Client: A lone tryptophan sits among the helices at the site I want to bind, on a MerR family transcriptional regulator from Pseudomonadota.

The target sequence is: MRIQEAARHLGVSARVLRHYEAAGLIEPQRISNGYRSYSAAEIERAAWVRDLIASGFSTRELRNLLRALEGGRRGARVNCSAVMQQKLDQIDRAIAVLRKRRRALSRRLTEPDRGRSNT

My starting minibinder, 69 residues long, is: SDPEAIAEFRRKVEELIREYRRSGGKESPASYLHVFFDLRRDLRAKSGSEEARAEFWRAFRELLRALAQ

Predicted complex (target, then binder):
């Protein structure tokens, strides 16, 4: 799959895919004419990168996880699980904060000078 | 074989996700991630193909979606 088709499949721009490559997060194959070729594995890896960035992982955190995964050792396995759990705990706390912010905004929209309990 | 190893890995990850969902999301995600990485290691011992690698990333995404509910 070439870069434009890969970008369409993933719902991102081609510039985003080039950014993931430049950051060392994906490694598309270069074919004989220098164009990027995205294997099925690289597409799924790019989707993984996209989803984790959207969830608040930094590119550095993702490189560290990828290095640990490529290491393929028991120690790396345990380390990856702990890092993922810590990030999931952070996400859970952030969700709680966002829920509080949403409630506060909703109260503000129904309070002063709203005069509108709702018509 | 590679197809059998991939199919076995997929089935085990699907069961892992079902177990997490049956728990109502109350159990620690870390224990499920630990099992998932054990399953990855077993797959890698049986297959290094592009198809096995693709399935690993796809399954990882599915597990993370379930854990993030």
């Amino acid at each position: 799959m070439r870069i434009q088709e890969a970008a369409r499949h993933l719902g991102v721009s081609a510039r985003v895919l080039r950014h993931y490559e430049a950051a060392g997060l994906i490694e598309p194959q270069r074919i004989s004419n220098g164009y990027r070729s995205y294997s099925a594995a690289e597409i799924e890896r790019a989707a993984w990168v996209r989803d984790l960035i959207a969830s608040g992982f930094s590119t550095r955190e993702l490189r560290n996880l990828l290095r640990a995964l490529e290491g393929g050792r028991r120690g790396a396995r345990v380390n990856c699980s702990a890092v993922m759990q810590q990030k999931l705990d952070q996400i859970d706390r952030a969700i709680a904060v966002l829920r509080k912010r949403r409630r506060a905004l909703s109260r503000r929209l129904t309070e002063p000078d709203r005069g509108r309990s709702n018509t | 074989s590679d197809p059998e190893a991939i199919a076995e890995f997929r089935r085990k990850v699907e069961e892992l996700i079902r177990e997490y969902r049956r728990s109502g999301g109350k159990e620690s995600p870390a224990s499920y991630l630990h099992v998932f990485f054990d399953l990855r290691r077993d797959l890698r011992a049986k297959s290094g193909s592009e198809e096995a690698r693709a399935e690993f990333w796809r399954a990882f995404r599915e597990l993370l979606r379930a854990l993030a509910q």

Consultant: That is the target's Trp48. Nothing here has been assayed, so all structures and effects on binding are a model's predictions. The starting design has no reliable placement on the target. Each variant is compared with the incumbent, the best design so far.

Client: What does E50D, in the binder's third helix, do?

Consultant: It is predicted to improve binding and becomes the incumbent. The binder now has a defined position, with Asp50 hydrogen bonding to target Ser39 and the backbone of Ala40 and Ala41, and resting against both alanines. The charge is unchanged, so the shorter side chain probably places its carboxylate better at the start of this target helix.

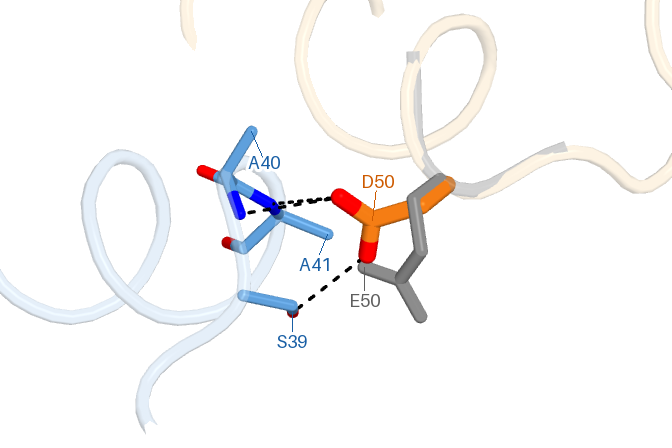
E50D beside target Ser39, Ala40 and Ala41, with the old side chain gray, the new one orange and target residues blue. In every panel, a dashed line is a polar contact in that particular model; the text counts only contacts that most of the models share.

Client: How about Y20Q in the first helix, with A54I and R58E in the third?

Consultant: That variant is far less likely to bind, by the model. In the incumbent, Tyr20 hydrogen bonds to target Arg99, Ala54 lies against target Ala40 and Ala41, and Arg58 touches target Glu44. The variant has no dependable placement. Isoleucine may crowd the alanines and glutamate may repel Glu44, but the edits cannot be judged separately.

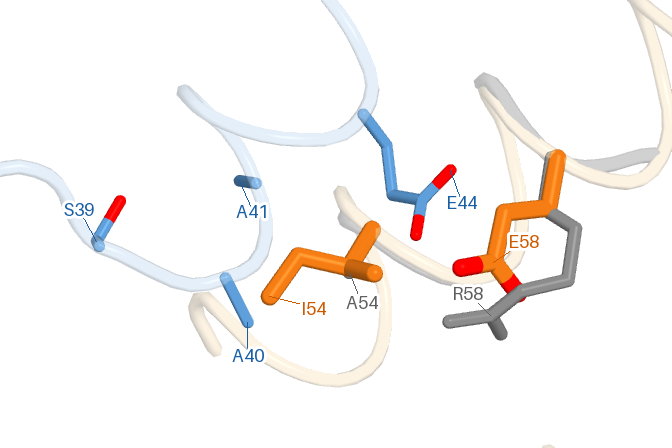
A54I and R58E near target Ala40, Ala41 and Glu44.

Client: And W57E with A68S, both in the third helix?

Consultant: Predicted affinity decreases sharply, and the model cannot settle on a complex. Binder Trp57 lies against target Glu44, Arg45, Trp48, Leu66 and Leu69, while binder Ala68 touches target Leu98. Replacing that broad ring with an acid beside Glu44 seems the likelier cause, though neither edit appears alone.

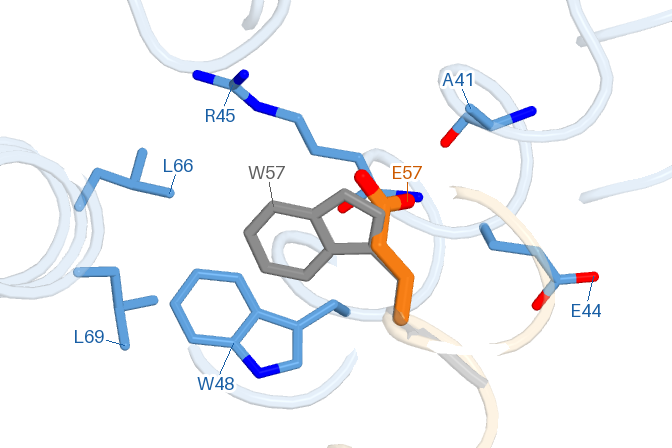
W57E among target Glu44, Arg45, Trp48, Leu66 and Leu69.

Client: What of F37L and R40E in the second helix, plus R65K in the third?

Consultant: This is a better predicted binder, and all three edits carry forward. Phe37 touches target Leu69 and Ile91, whereas Leu37 meets target Val78. Position 40 trades a hydrogen bond to the target's Leu69 backbone for a salt bridge with its Arg73. Lys65 gives up Arg65's bridge to target Asp51 and finds no lasting partner.

The binder also moves: its Leu64 reaches target Met84, while its Tyr20, Pro29 and Leu33 leave target Arg99, Ile95 and Ile91. The gain may come from this new seating, and no single edit can claim it.

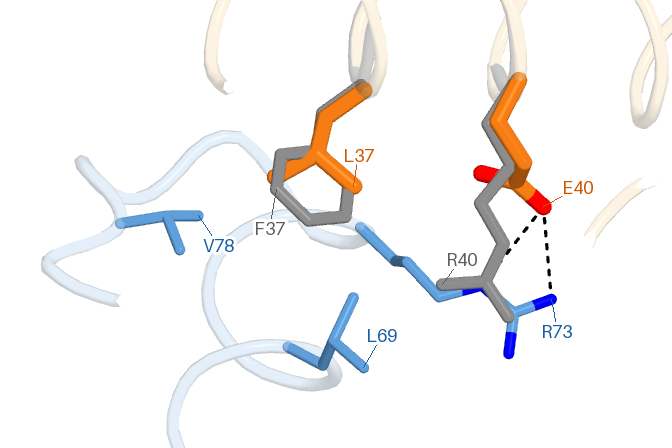
F37L and R40E with target Leu69, Arg73 and Val78.

Client: Suppose D50S is paired with A54I.

Consultant: The pair is predicted to impair binding severely, leaving no trustworthy arrangement. Serine lacks the charge and reach of Asp50, which bonds to target Ser39 and the Ala40 and Ala41 backbone. Isoleucine adds bulk where binder Ala54 meets those same alanines. Either could be responsible.

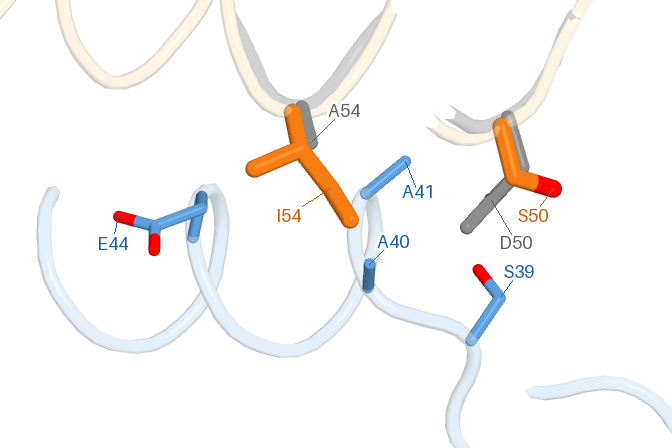
A54I and D50S beside target Ser39, Ala40 and Ala41.

Client: What happens with H34R in the second helix and R61M in the third?

Consultant: The variant is predicted to bind much worse, and its position becomes uncertain. Binder His34 leans on target Arg77, where another arginine could be repelled. Binder Arg61 forms salt bridges with target Glu44 and Asp51 and lies along Ala47 and Trp48. Methionine would relieve a like-charge approach to target Arg50, but cannot keep those bridges.

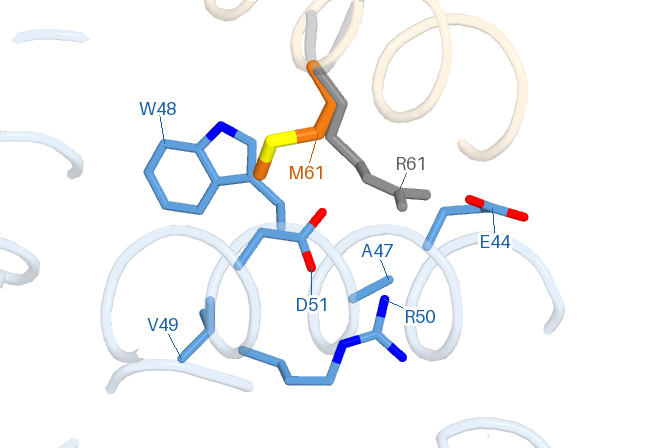
R61M with target Glu44, Ala47, Trp48, Arg50 and Asp51.

Client: And R41F alone, in the second helix?

Consultant: It is a far poorer predicted binder. Arg41 only grazes target Gly72, Arg73 and Gly75. Phe41 settles against Gly72, and the binder shifts, gaining contacts with target Ile95, Arg99 and Arg102. Meanwhile its Asp50 stops packing against target Ala40, and its Leu64 leaves target Met84. The ring seems to encourage a less favorable seating.

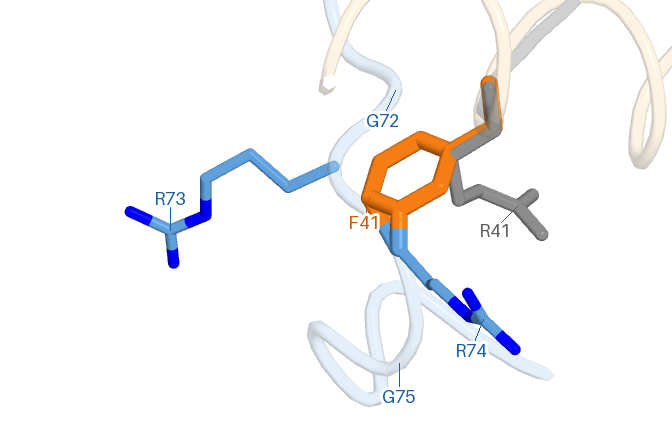
R41F beside target Gly72, Arg73 and Gly75.

Client: What about E40R together with R41Y?

Consultant: Predicted affinity increases, making this the incumbent. The restored Arg40 gives up the bridge to target Arg73, but touches target Leu69 and hydrogen bonds to its backbone. Tyr41 rests on Arg73, which Arg41 merely brushes. Binder Asp38 gains salt bridges with target Arg73 and Arg77, and binder His34 bonds to target Ser81. Binder Arg44 no longer sits close to Arg73's like charge, though Asp50 loses its packing on target Ala40. A better fit around Arg73 plausibly explains the pair's gain.

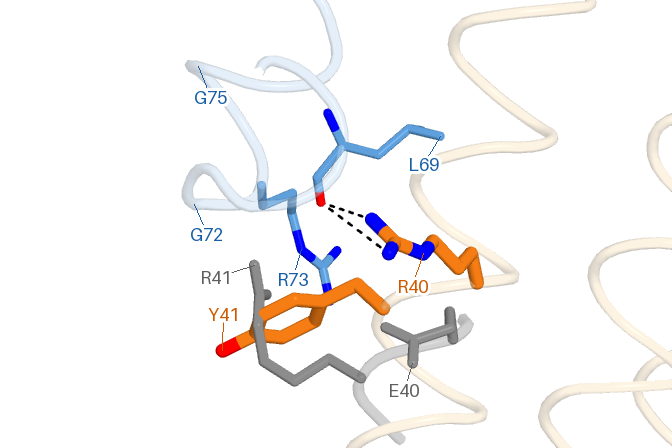
E40R and R41Y with target Leu69, Gly72 and Arg73.

Client: How does Y41A fare with F56L, in the third helix?

Consultant: By the model, it is much less likely to bind. Tyr41 covers target Arg73 and Phe56 touches target Leu69, and neither smaller replacement holds a contact. Binder Asp38 and Asp42 also lose their bridges to Arg73. New packing elsewhere, including binder Pro29 against target Leu88, apparently cannot compensate.

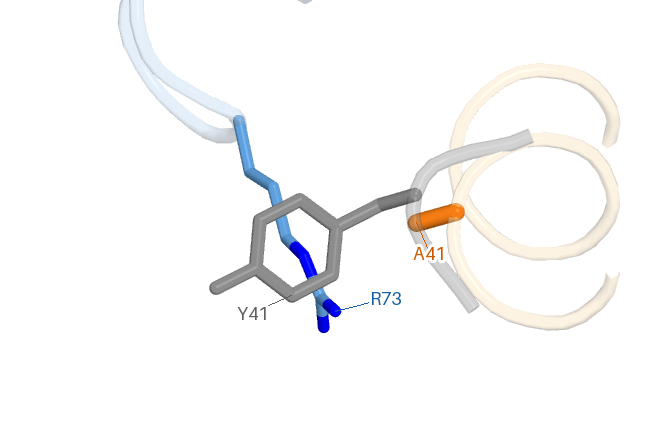
Y41A beside target Arg73.

Client: And R40M by itself?

Consultant: It is predicted to bind better and is kept. Met40 stays against target Leu69 without arginine's hydrogen bond to that backbone. Binder Tyr41 now bonds to the backbone of target Leu69 and Gly72, and the backbone of binder Asp38 bonds to target Arg73. Methionine probably suits the greasy leucine while leaving the nearby backbone free for tyrosine.

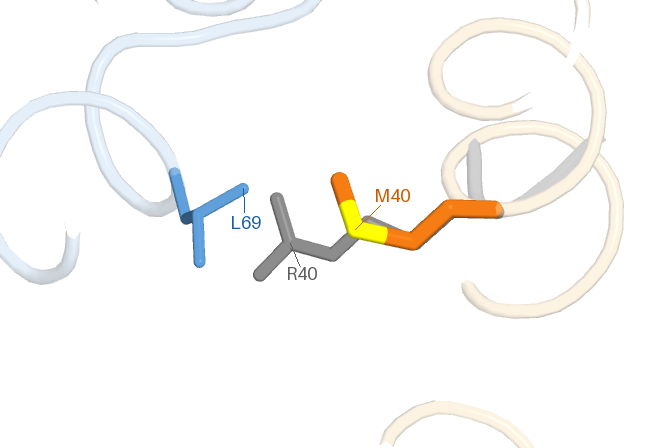
R40M beside target Leu69.

Client: What do L33I, in the second helix, and R58V do together?

Consultant: Predicted affinity decreases steeply, with no clear docking arrangement. Binder Leu33 touches target Cys80, and binder Arg58 lies against target Glu44. Both replacements branch close to the backbone, which tends to suit helices less well and may put those partners out of reach. Their separate effects are unknown.

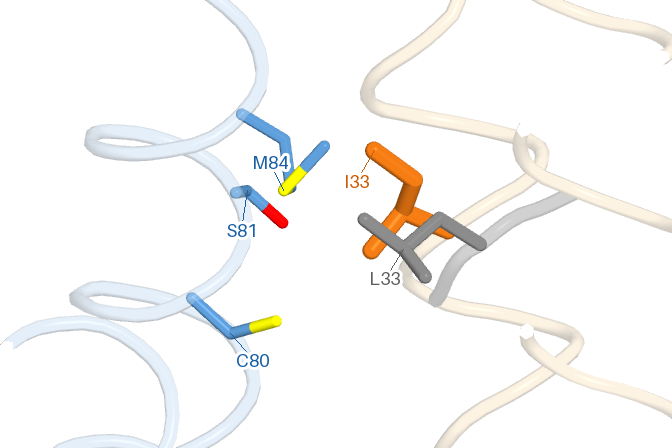
L33I near target Cys80, Ser81 and Met84.

Client: What about A54H?

Consultant: It is predicted to impair binding greatly. Ala54 fits its methyl group against target Ala40 and Ala41, and with histidine the binder cannot be placed reliably. There is probably too little room for a ring, which also fits both variants containing A54I.

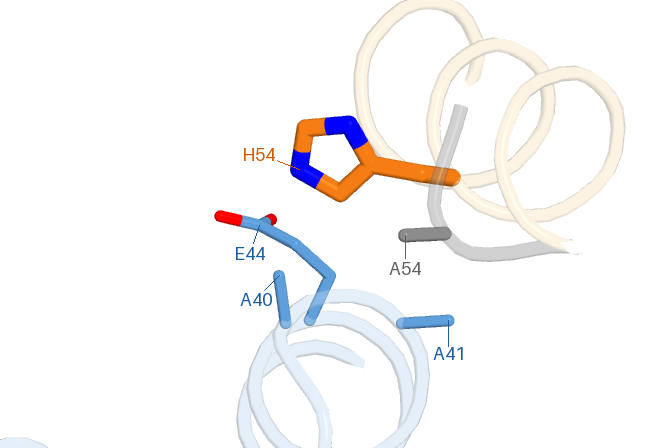
A54H with target Ala40, Ala41 and Glu44.

Client: How does Y41E compare with the incumbent?

Consultant: It is a much poorer predicted binder. Tyr41 bonds to the target backbone at Leu69 and Gly72 and lies across Gly72, Arg73 and Ala76. Glu41 keeps only a touch on Arg73, with no salt bridge. Binder Leu37 also leaves target Ala76, Asp38 loses its backbone bond to target Arg73, and Arg44 loses its bridge to target Glu70. An opposite charge seems no substitute for the ring and hydroxyl.

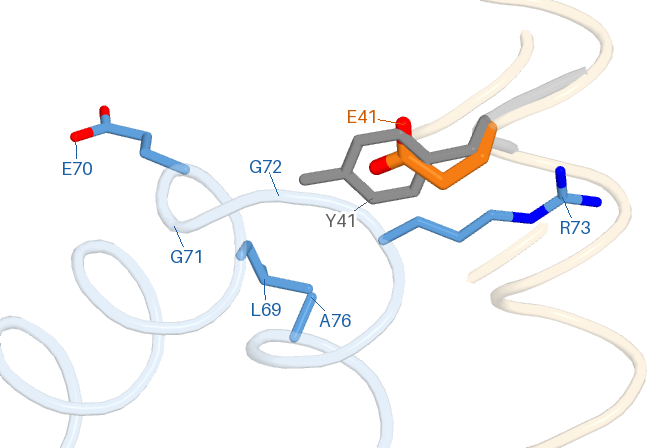
Y41E among target Leu69, Glu70, Gly72, Arg73 and Ala76.

Client: And L37Y?

Consultant: That variant is predicted to bind far worse. Leu37 sits against target Ala76 and Cys80, whereas Tyr37 meets target Leu69 and Met84 in a shifted complex. Binder Leu33 and His34 come away from target Cys80 and Arg77, and Asp38's backbone bond to target Arg73 goes. The larger side chain appears to unseat the second helix.

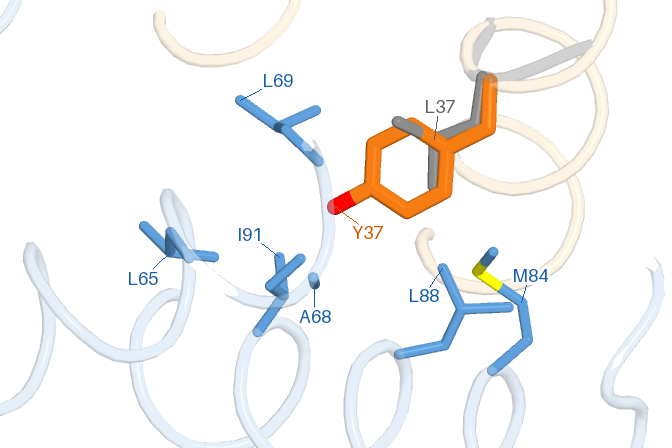
L37Y with target Leu69, Met84 and their neighbors.

Client: What does Y41R give?

Consultant: A design far less likely to bind, by the model, and without a convincing placement. Arginine removes the ring and hydroxyl that engage the target from Leu69 to Ala76, and would bring positive charge beside its Arg73. This single edit supports a role for Tyr41 itself, at least alongside Met40.

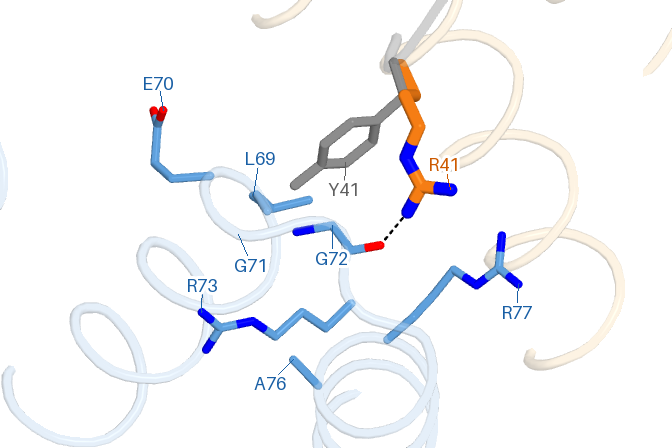
Y41R near target Leu69, Gly72, Arg73 and Ala76.

Client: And D38G, in the second helix?

Consultant: Predicted affinity decreases greatly, and no well-defined complex remains. Asp38 forms salt bridges with target Arg73 and Arg77, and its backbone bonds to Arg73. Glycine removes the charge and may also loosen the helix.

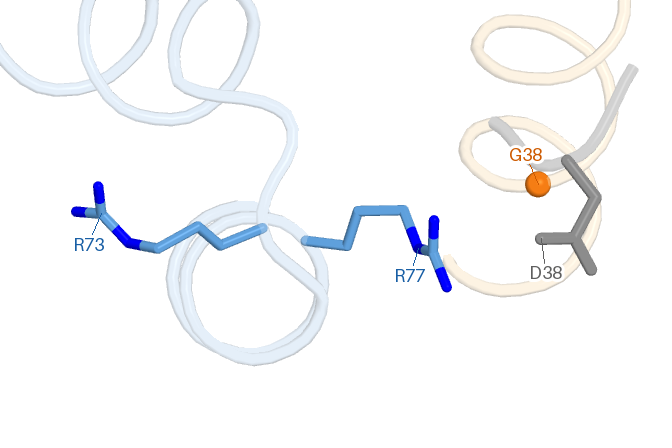
D38G beside target Arg73 and Arg77.

Client: Which design comes out best overall?

Consultant: The incumbent established by R40M, a far better predicted binder than the start, with a confidently modelled interface. It carries F37L, R40M, R41Y, E50D and R65K.

Its sequence is: SDPEAIAEFRRKVEELIREYRRSGGKESPASYLHVFLDLMYDLRAKSGSDEARAEFWRAFRELLKALAQ

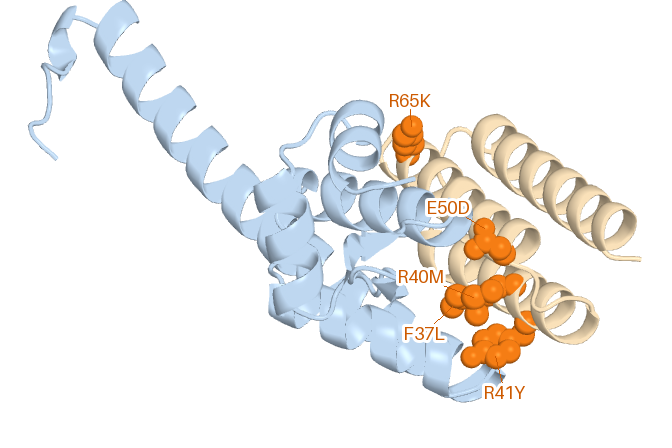
The whole final complex, with the target pale blue, the binder pale orange and side chains that differ from the start as orange spheres.

Client: So what does this target want from a binder?

Consultant: The predictions favor two helices sharing the work. On the binder's third helix, they favor a short acid, Asp50, at target Ser39 and the adjoining backbone, and a small Ala54 against target Ala40 and Ala41. Aromatic Phe56, Trp57 and Phe60 cover the target's hydrophobic patch around Trp48 and Leu69. Arg61 pairs with target Glu44 and Asp51, and Leu64 meets target Leu52 and Met84. Support for these aromatics, Arg61 and Leu64 comes only from contacts or combined edits.

On the second helix, they favor leucines at 33 and 37 by target Cys80, methionine at 40 against target Leu69, and tyrosine at 41 to both pack and bond to the target backbone. Acids at 38 and 42 pair with target Arg73, with Asp38 also reaching Arg77.

They disfavor bulk at binder position 54, tyrosine at 37, glycine at 38, the longer glutamate at 50, and charged replacements for Tyr41.